Client: The target is a DNA-binding MarR family transcriptional regulator: MTPLLERLGALVHQSVRDDAARHGLLPIHVLVLGYLARANRYSDLPIAIAEYFGITRGTVSQSLAVLEGKGLLVKEPDERHGRRIHLRMTRAGRAVLNDSWTQRIEQELTSLAPGAAALEESLHGVLVTLQRLNGRRPFGVCSQCAHFLREPRGARCGLTGEALATEQTLKICREWTAAAGEAA

The starting nanobody, numbered sequentially, is: QVQLQESGGGLVQPGGSLRLSCAASGRIFKKSAMSWFRQAPGKEREFVAVAYGNGRGTFYADSVQGRFTVSRDDAKNTVYLQMNSLKPEDTAVYYCAIVSPYYSGIGLFYWGQGTQVTVSA

Modelled complex:
Amino acid sequence: MTPLLERLGALVHQSVRDDAARHGLLPIHVLVLGYLARANRYSDLPIAIAEYFGITRGTVSQSLAVLEGKGLLVKEPDERHGRRIHLRMTRAGRAVLNDSWTQRIEQELTSLAPGAAALEESLHGVLVTLQRLNGRRPFGVCSQCAHFLREPRGARCGLTGEALATEQTLKICREWTAAAGEAA
Amino acid sequence: QVQLQESGGGLVQPGGSLRLSCAASGRIFKKSAMSWFRQAPGKEREFVAVAYGNGRGTFYADSVQGRFTVSRDDAKNTVYLQMNSLKPEDTAVYYCAIVSPYYSGIGLFYWGQGTQVTVSA
């Protein structure tokens, strides 16, 4: 099992590198943009990127400087916490994610039906196991979080007390907590 | 892999109704949010409605509030969008979307291929 995972990881990384090169970028830059497309406002922070990818704060800082310098994202201070910096992709940053190798491989994996669903389930089990063994923070979808609260006029996070825009409820959060009786 | 199959689109006169359906493959469907988005020509894809998982309710874009109803049948892994009082502004390709239960910490959306809704006199 382990040699297969190592070989697969190497080939996936090579594909990401080739995709990034078409945009004058490194693999980490494309991966960070992809992450920001899926991260909610509590997870669009440099520290969340470091936690998600298991890389240093210094590596994140260097990567963000490149992305900002190329106009692919902007840094925005948090209005309530002046030391916290939010990261927002620009239109140019979102365009980097179009026609990615990820999109192309998904089409090929669909052709593996009827076995594709079983493969995804097994890969998810591997992912969860590796996250546990490496002590990594579990990220999860906001609307599936124990702290997700519906209100007549929207949604609220029970942990922060803040109102949640609808698009934020469909994204991942670093503070995600499993609801009672649910697995991650 | 989650596979999404939309149906129910078509041509309708202003004031008419359509019911869209989207069937998803058998997965941990109950906890996933199931959503509808639409994209008009030359515009970015926009949110329409969501049916949250685990009985956590529904929510609508302001432009469709009171006219559209989203519902789900968890036994069939299907989300529906009942569209009433249709307007020419509702003309778009409608996509269903689900956050994959197998990608819990990644937040990857699965998208259908879309179904065309055209509202014209």

Consultant: However plausible they look, the structures and binding effects here are computed, not measured.

Client: What does R56D/S104T/G105A do?

Consultant: It is predicted to weaken binding. In the starting binder, R56 in CDR2 hydrogen-bonds to the backbone of target S143 and C145, while S104 and G105 in CDR3 bond to target A184 and F139. The variant cannot be placed reliably, so blame is unclear, though D56 both shortens the side chain and reverses its charge.

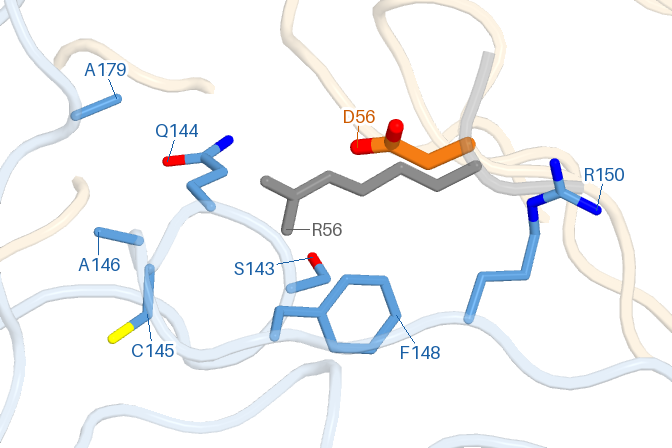
R56D near target S143, C145, F148 and R150, with the old side chain gray, the new orange and target residues blue. Throughout, dashed lines are the polar contacts of just the one model drawn; the text counts only contacts that most of the models share.

Client: And Y52I/N54Y/F59G, all in CDR2?

Consultant: Predicted affinity falls sharply. Binder Y52 lies against target S143, F148, R150 and T169, hydrogen-bonding to the last; binder N54 bonds to target E182, and binder F59 covers target G154 and T166. No dependable complex emerges, perhaps because two aromatic contact surfaces disappear.

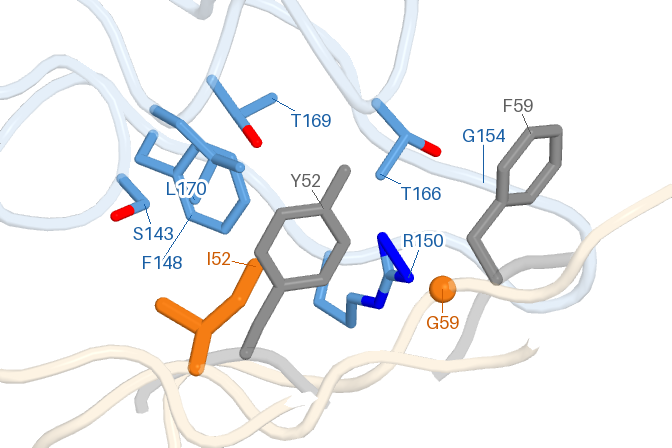
Y52I and F59G near target F148, R150, T166 and T169.

Client: Suppose position 52 stays aromatic, in Y52W/R56K/L108W?

Consultant: That is less likely to bind, by the model, and its placement is uncertain. Tryptophan lacks the hydroxyl available for target T169, and adds bulk in CDR3, where binder L108 only grazed target R38. These effects cannot be separated from the lysine's.

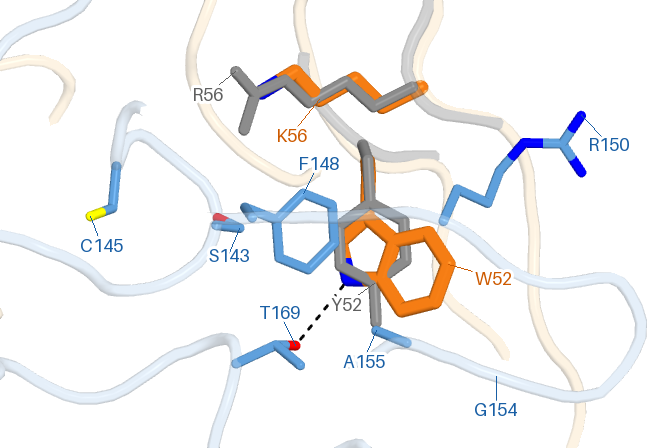
Y52W and R56K near target S143, F148, R150 and T169.

Client: What about F59D/Y102F?

Consultant: Predicted affinity rises sharply, making this the best design so far. Where binder F59 merely rested on the target, D59 forms a salt bridge with target R150 and hydrogen-bonds to T166 and the G154 backbone. In CDR3, F102 still lies against target E120, E121 and H124, but loses a backbone bond to H124. The carboxylate meeting a positive charge is the likelier source of the gain, although the substitutions come together.

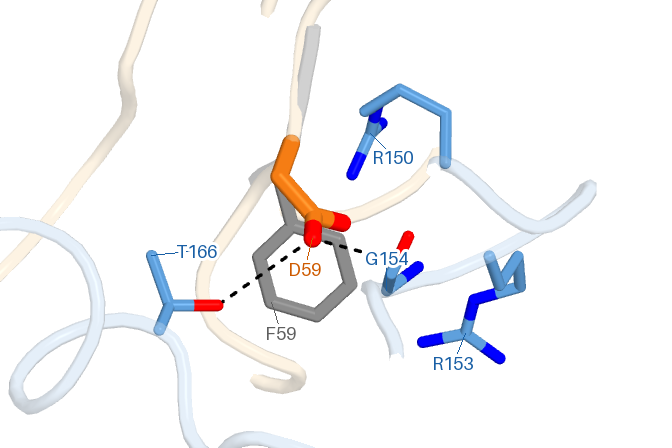
F59D with target R150, R153, G154 and T166.

Client: From that design, how does D59F/S104V/I106A fare?

Consultant: It is predicted to be strongly deleterious. Binder F59 touches target R153, G154 and T166 but cannot replace the aspartate's polar bonds. In CDR3, V104 trades a hydrogen bond to target H124 for contact with L127, and A106 loses isoleucine's hold on target R38 and L127. We keep the previous design.

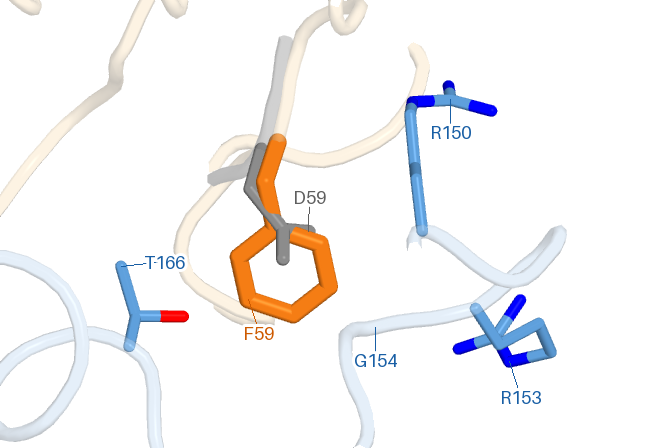
D59F with target R150, R153, G154 and T166.

Client: Next is R56K/V99I/L108Y.

Consultant: This is predicted to strengthen binding, and all three carry forward. Binder K56 loses arginine's bond to target S143 but stays against F148 and R150. Binder I99, in CDR3, meets the same greasy pair as valine, target V141 and L170. Binder Y108 gains hydrogen bonds to target E120 and H124, a plausible benefit, while R27 in CDR1 switches its salt bridge from target E121 to E120.

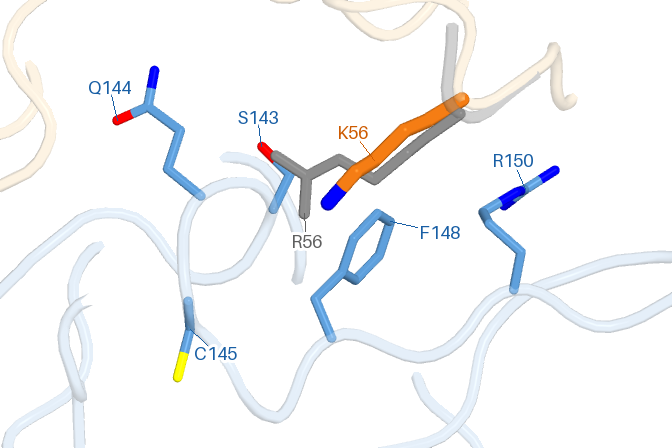
R56K with target S143, F148 and R150.

Client: What happens with Y103I/Y108Q/Y110D in CDR3?

Consultant: The model makes it far less likely to bind than the best design so far. Binder Y103 rested on target W176 and E182, while Y108 and Y110 bonded to target E120. Now I103 and D110 find no lasting partner, and Q108 only brushes target R38. Aspartate may also be repelled by that acidic patch.

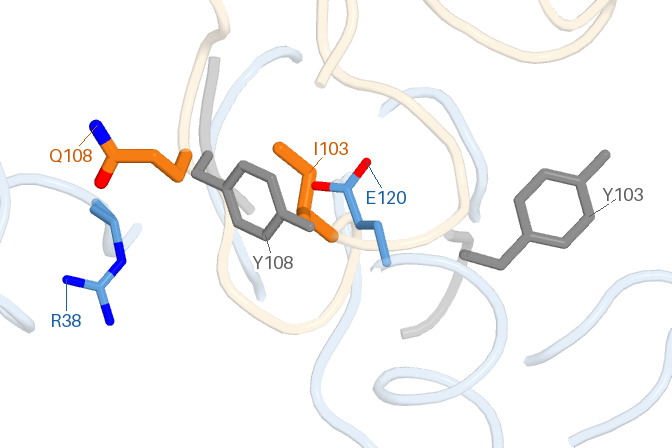
Y103I and Y108Q with target R38 and E120, the old binder overlaid on the new pose.

Client: And F102Y/Y103L/G107N?

Consultant: Predicted affinity drops steeply. Binder Y102 keeps the same neighbors, L103 retains target W176 while exchanging E182 for Q144, and N107 gains contact with target R38, I172 and the L170 backbone. Binder R27 loses target A117 and E120, but the contacts do not clearly explain so large a fall.

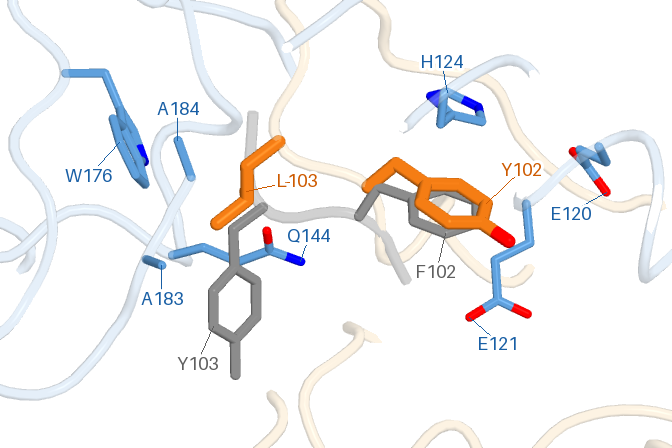
Y103L and F102Y with target E120, H124, Q144 and W176.

Client: How about Y52I/S104D/G107F?

Consultant: It is predicted to be very damaging, with no trustworthy arrangement of the complex. The binder again loses the Y52 ring and hydroxyl. Its S104 and G107 made only glancing contact, near target F139 and I172 respectively, but may leave little room for charge or bulk.

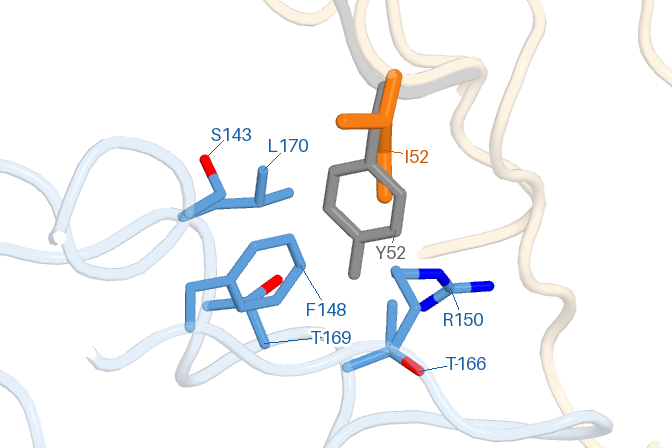
Y52I near target F148, R150 and T169, the variant overlaid on the earlier pose.

Client: What of A33W/I99L/Y103G?

Consultant: Binding is predicted to weaken greatly, and the docking is again unresolved. Binder A33, in CDR1, just reaches target S143 and L170, so tryptophan might crowd them. L99 reshapes the side chain facing target V141, and G103 removes the ring facing target W176. Any could contribute.

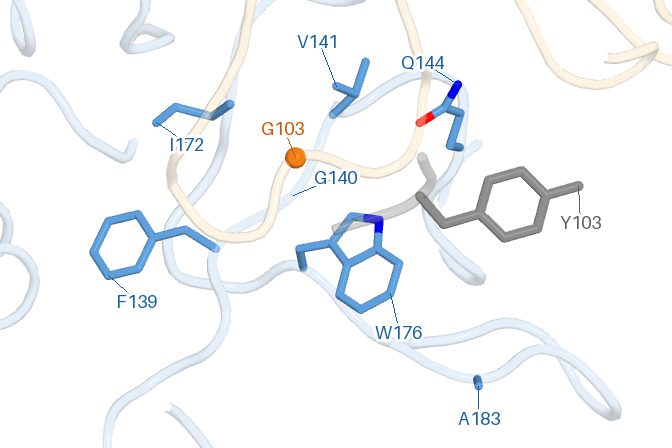
Y103G near target Q144 and W176, the variant overlaid on the earlier pose.

Client: Then D59F/F102Y/I106G?

Consultant: By the model, this is much less likely to bind. Binder F59 lies against target R150, but the salt bridge and the bond to G154 are gone. Binder Y102 keeps its contacts, and G106 retains the backbone bond to target R38 without isoleucine's side-chain contact. A second setback with D59F suggests that charge pairing matters here.

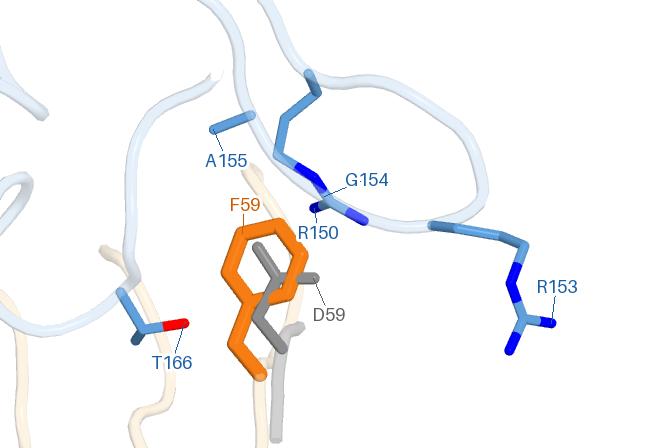
D59F with target R150, G154, A155 and T166.

Client: What does R27V/K56N/Y103F give?

Consultant: A large fall in predicted affinity. Binder V27 loses arginine's bonds to target A117 and E120. Binder N56 keeps the backbone bond to target R150 but no longer lies along F148, probably being too short. Binder F103 leaves target W176 and E182 for E120, and binder Y108 loses its bond to that glutamate.

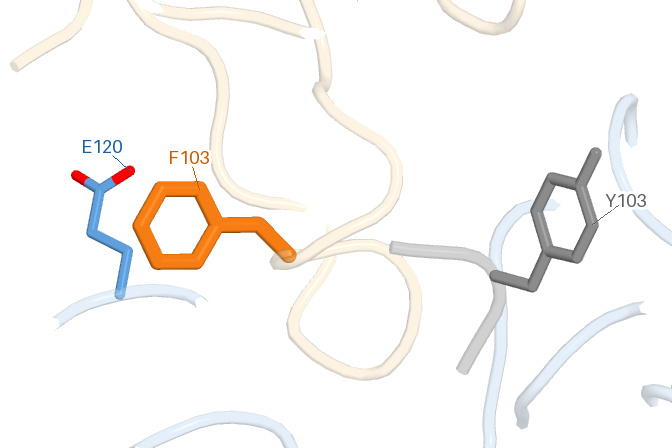
Y103F with target E120, the old binder overlaid on the new pose.

Client: And F102Y/S104G/Y108L?

Consultant: This is predicted to be advantageous, and becomes the best design so far. Binder Y102 adds a hydrogen bond to target E120, which position 108 gives up as leucine settles against target R38. Where S104 made only light contact, G104 bonds through its backbone to target Q131, P138 and F139, and neighboring binder Y103 gains target H124 and V128. Glycine's flexibility may let the loop sit closer, though this round does not isolate it.

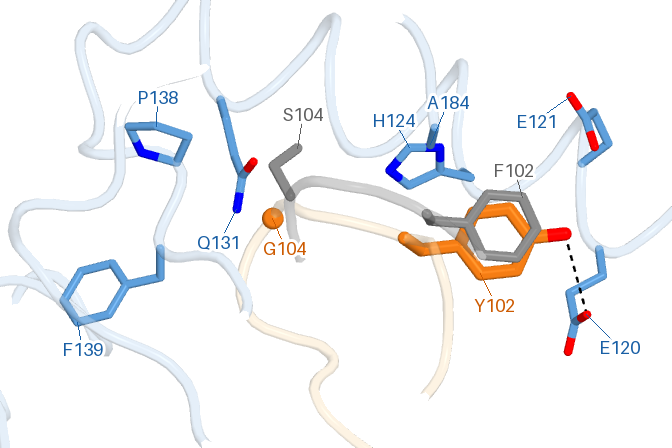
F102Y and S104G with target E120, Q131, P138 and F139.

Client: From there, what about Y103T/G107Y?

Consultant: The prediction is strongly deleterious. Binder T103 hydrogen-bonds to target H124 and still touches W176, but loses V128 and P138. Binder Y107 presses against target R38, K171 and I172, while binder G105, I106 and L108 lose their contacts with R38. The added ring may displace the loop.

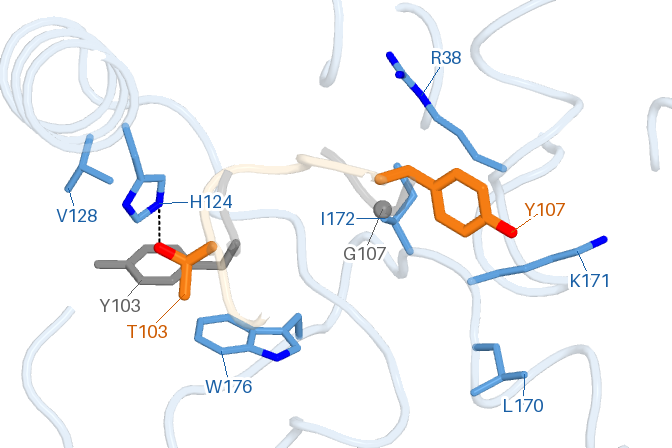
Y103T and G107Y with target R38, H124, I172 and W176.

Client: How does R27P/T58V/Y103F compare?

Consultant: It is predicted to weaken binding considerably. Binder P27 touches target A117 but forfeits the salt bridge to E121. In CDR2, V58 preserves threonine's backbone bond to target R150. Binder F103 keeps its backbone bond to target H124 but loses tyrosine's broad side-chain contact, and binder Y102 and G104 lose bonds to target E120 and F139. The hydroxyl may help seat the loop, though the other substitutions cloud that reading.

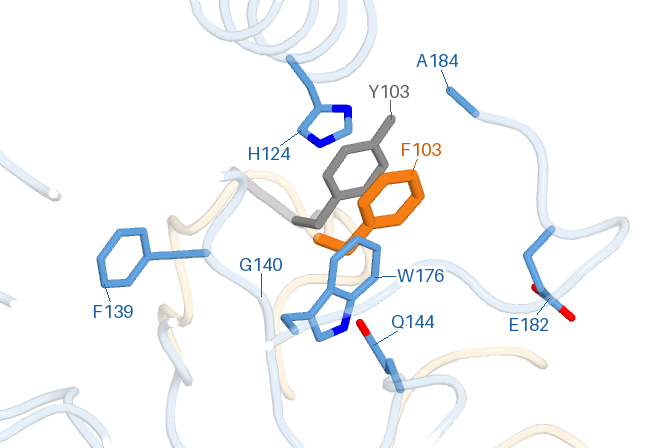
Y103F with target H124, F139 and W176.

Client: Which design is best overall?

Consultant: The one from the F102Y/S104G/Y108L round. Its net substitutions are R56K/F59D/V99I/S104G, and it is far more likely to bind than the start, by the model, with a confidently predicted interface: QVQLQESGGGLVQPGGSLRLSCAASGRIFKKSAMSWFRQAPGKEREFVAVAYGNGKGTDYADSVQGRFTVSRDDAKNTVYLQMNSLKPEDTAVYYCAIISPYYGGIGLFYWGQGTQVTVSA

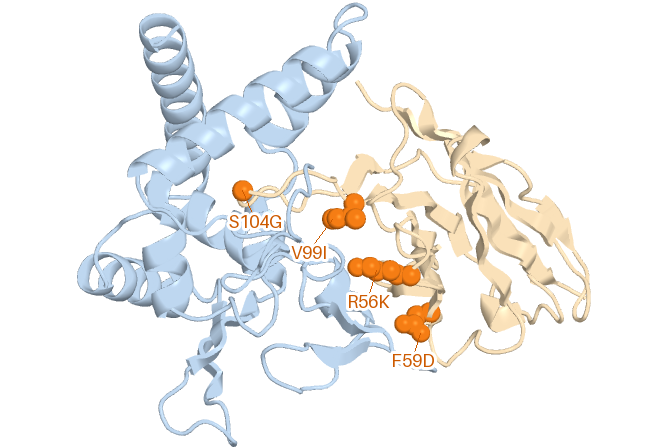
The final complex, target pale blue and binder pale orange, with side chains that differ from the start as orange spheres.

Client: So what does this target want from a binder?

Consultant: Around target F148 and R150, the predictions favor a CDR2 with tyrosine at 52, a long lysine or arginine at 56 and, most clearly, aspartate at 59 for the salt bridge. In CDR3, they favor a branched hydrophobic residue at 99 against target V141, tyrosine at 103 across target H124, V128 and W176, and glycines at 104 and 105 for backbone bonding to target P138 and F139. Binder I106 and L108 supply contacts with target R38. The acidic target pair E120 and E121 suits hydrogen-bond donors and positive charge, provided by binder Y102, Y110 and R27.

The predictions argue against replacing binder Y52 or Y103, returning to phenylalanine at 59, removing R27, shrinking I106 or enlarging G107. Every round combines substitutions, so these preferences are inferred from recurring patterns.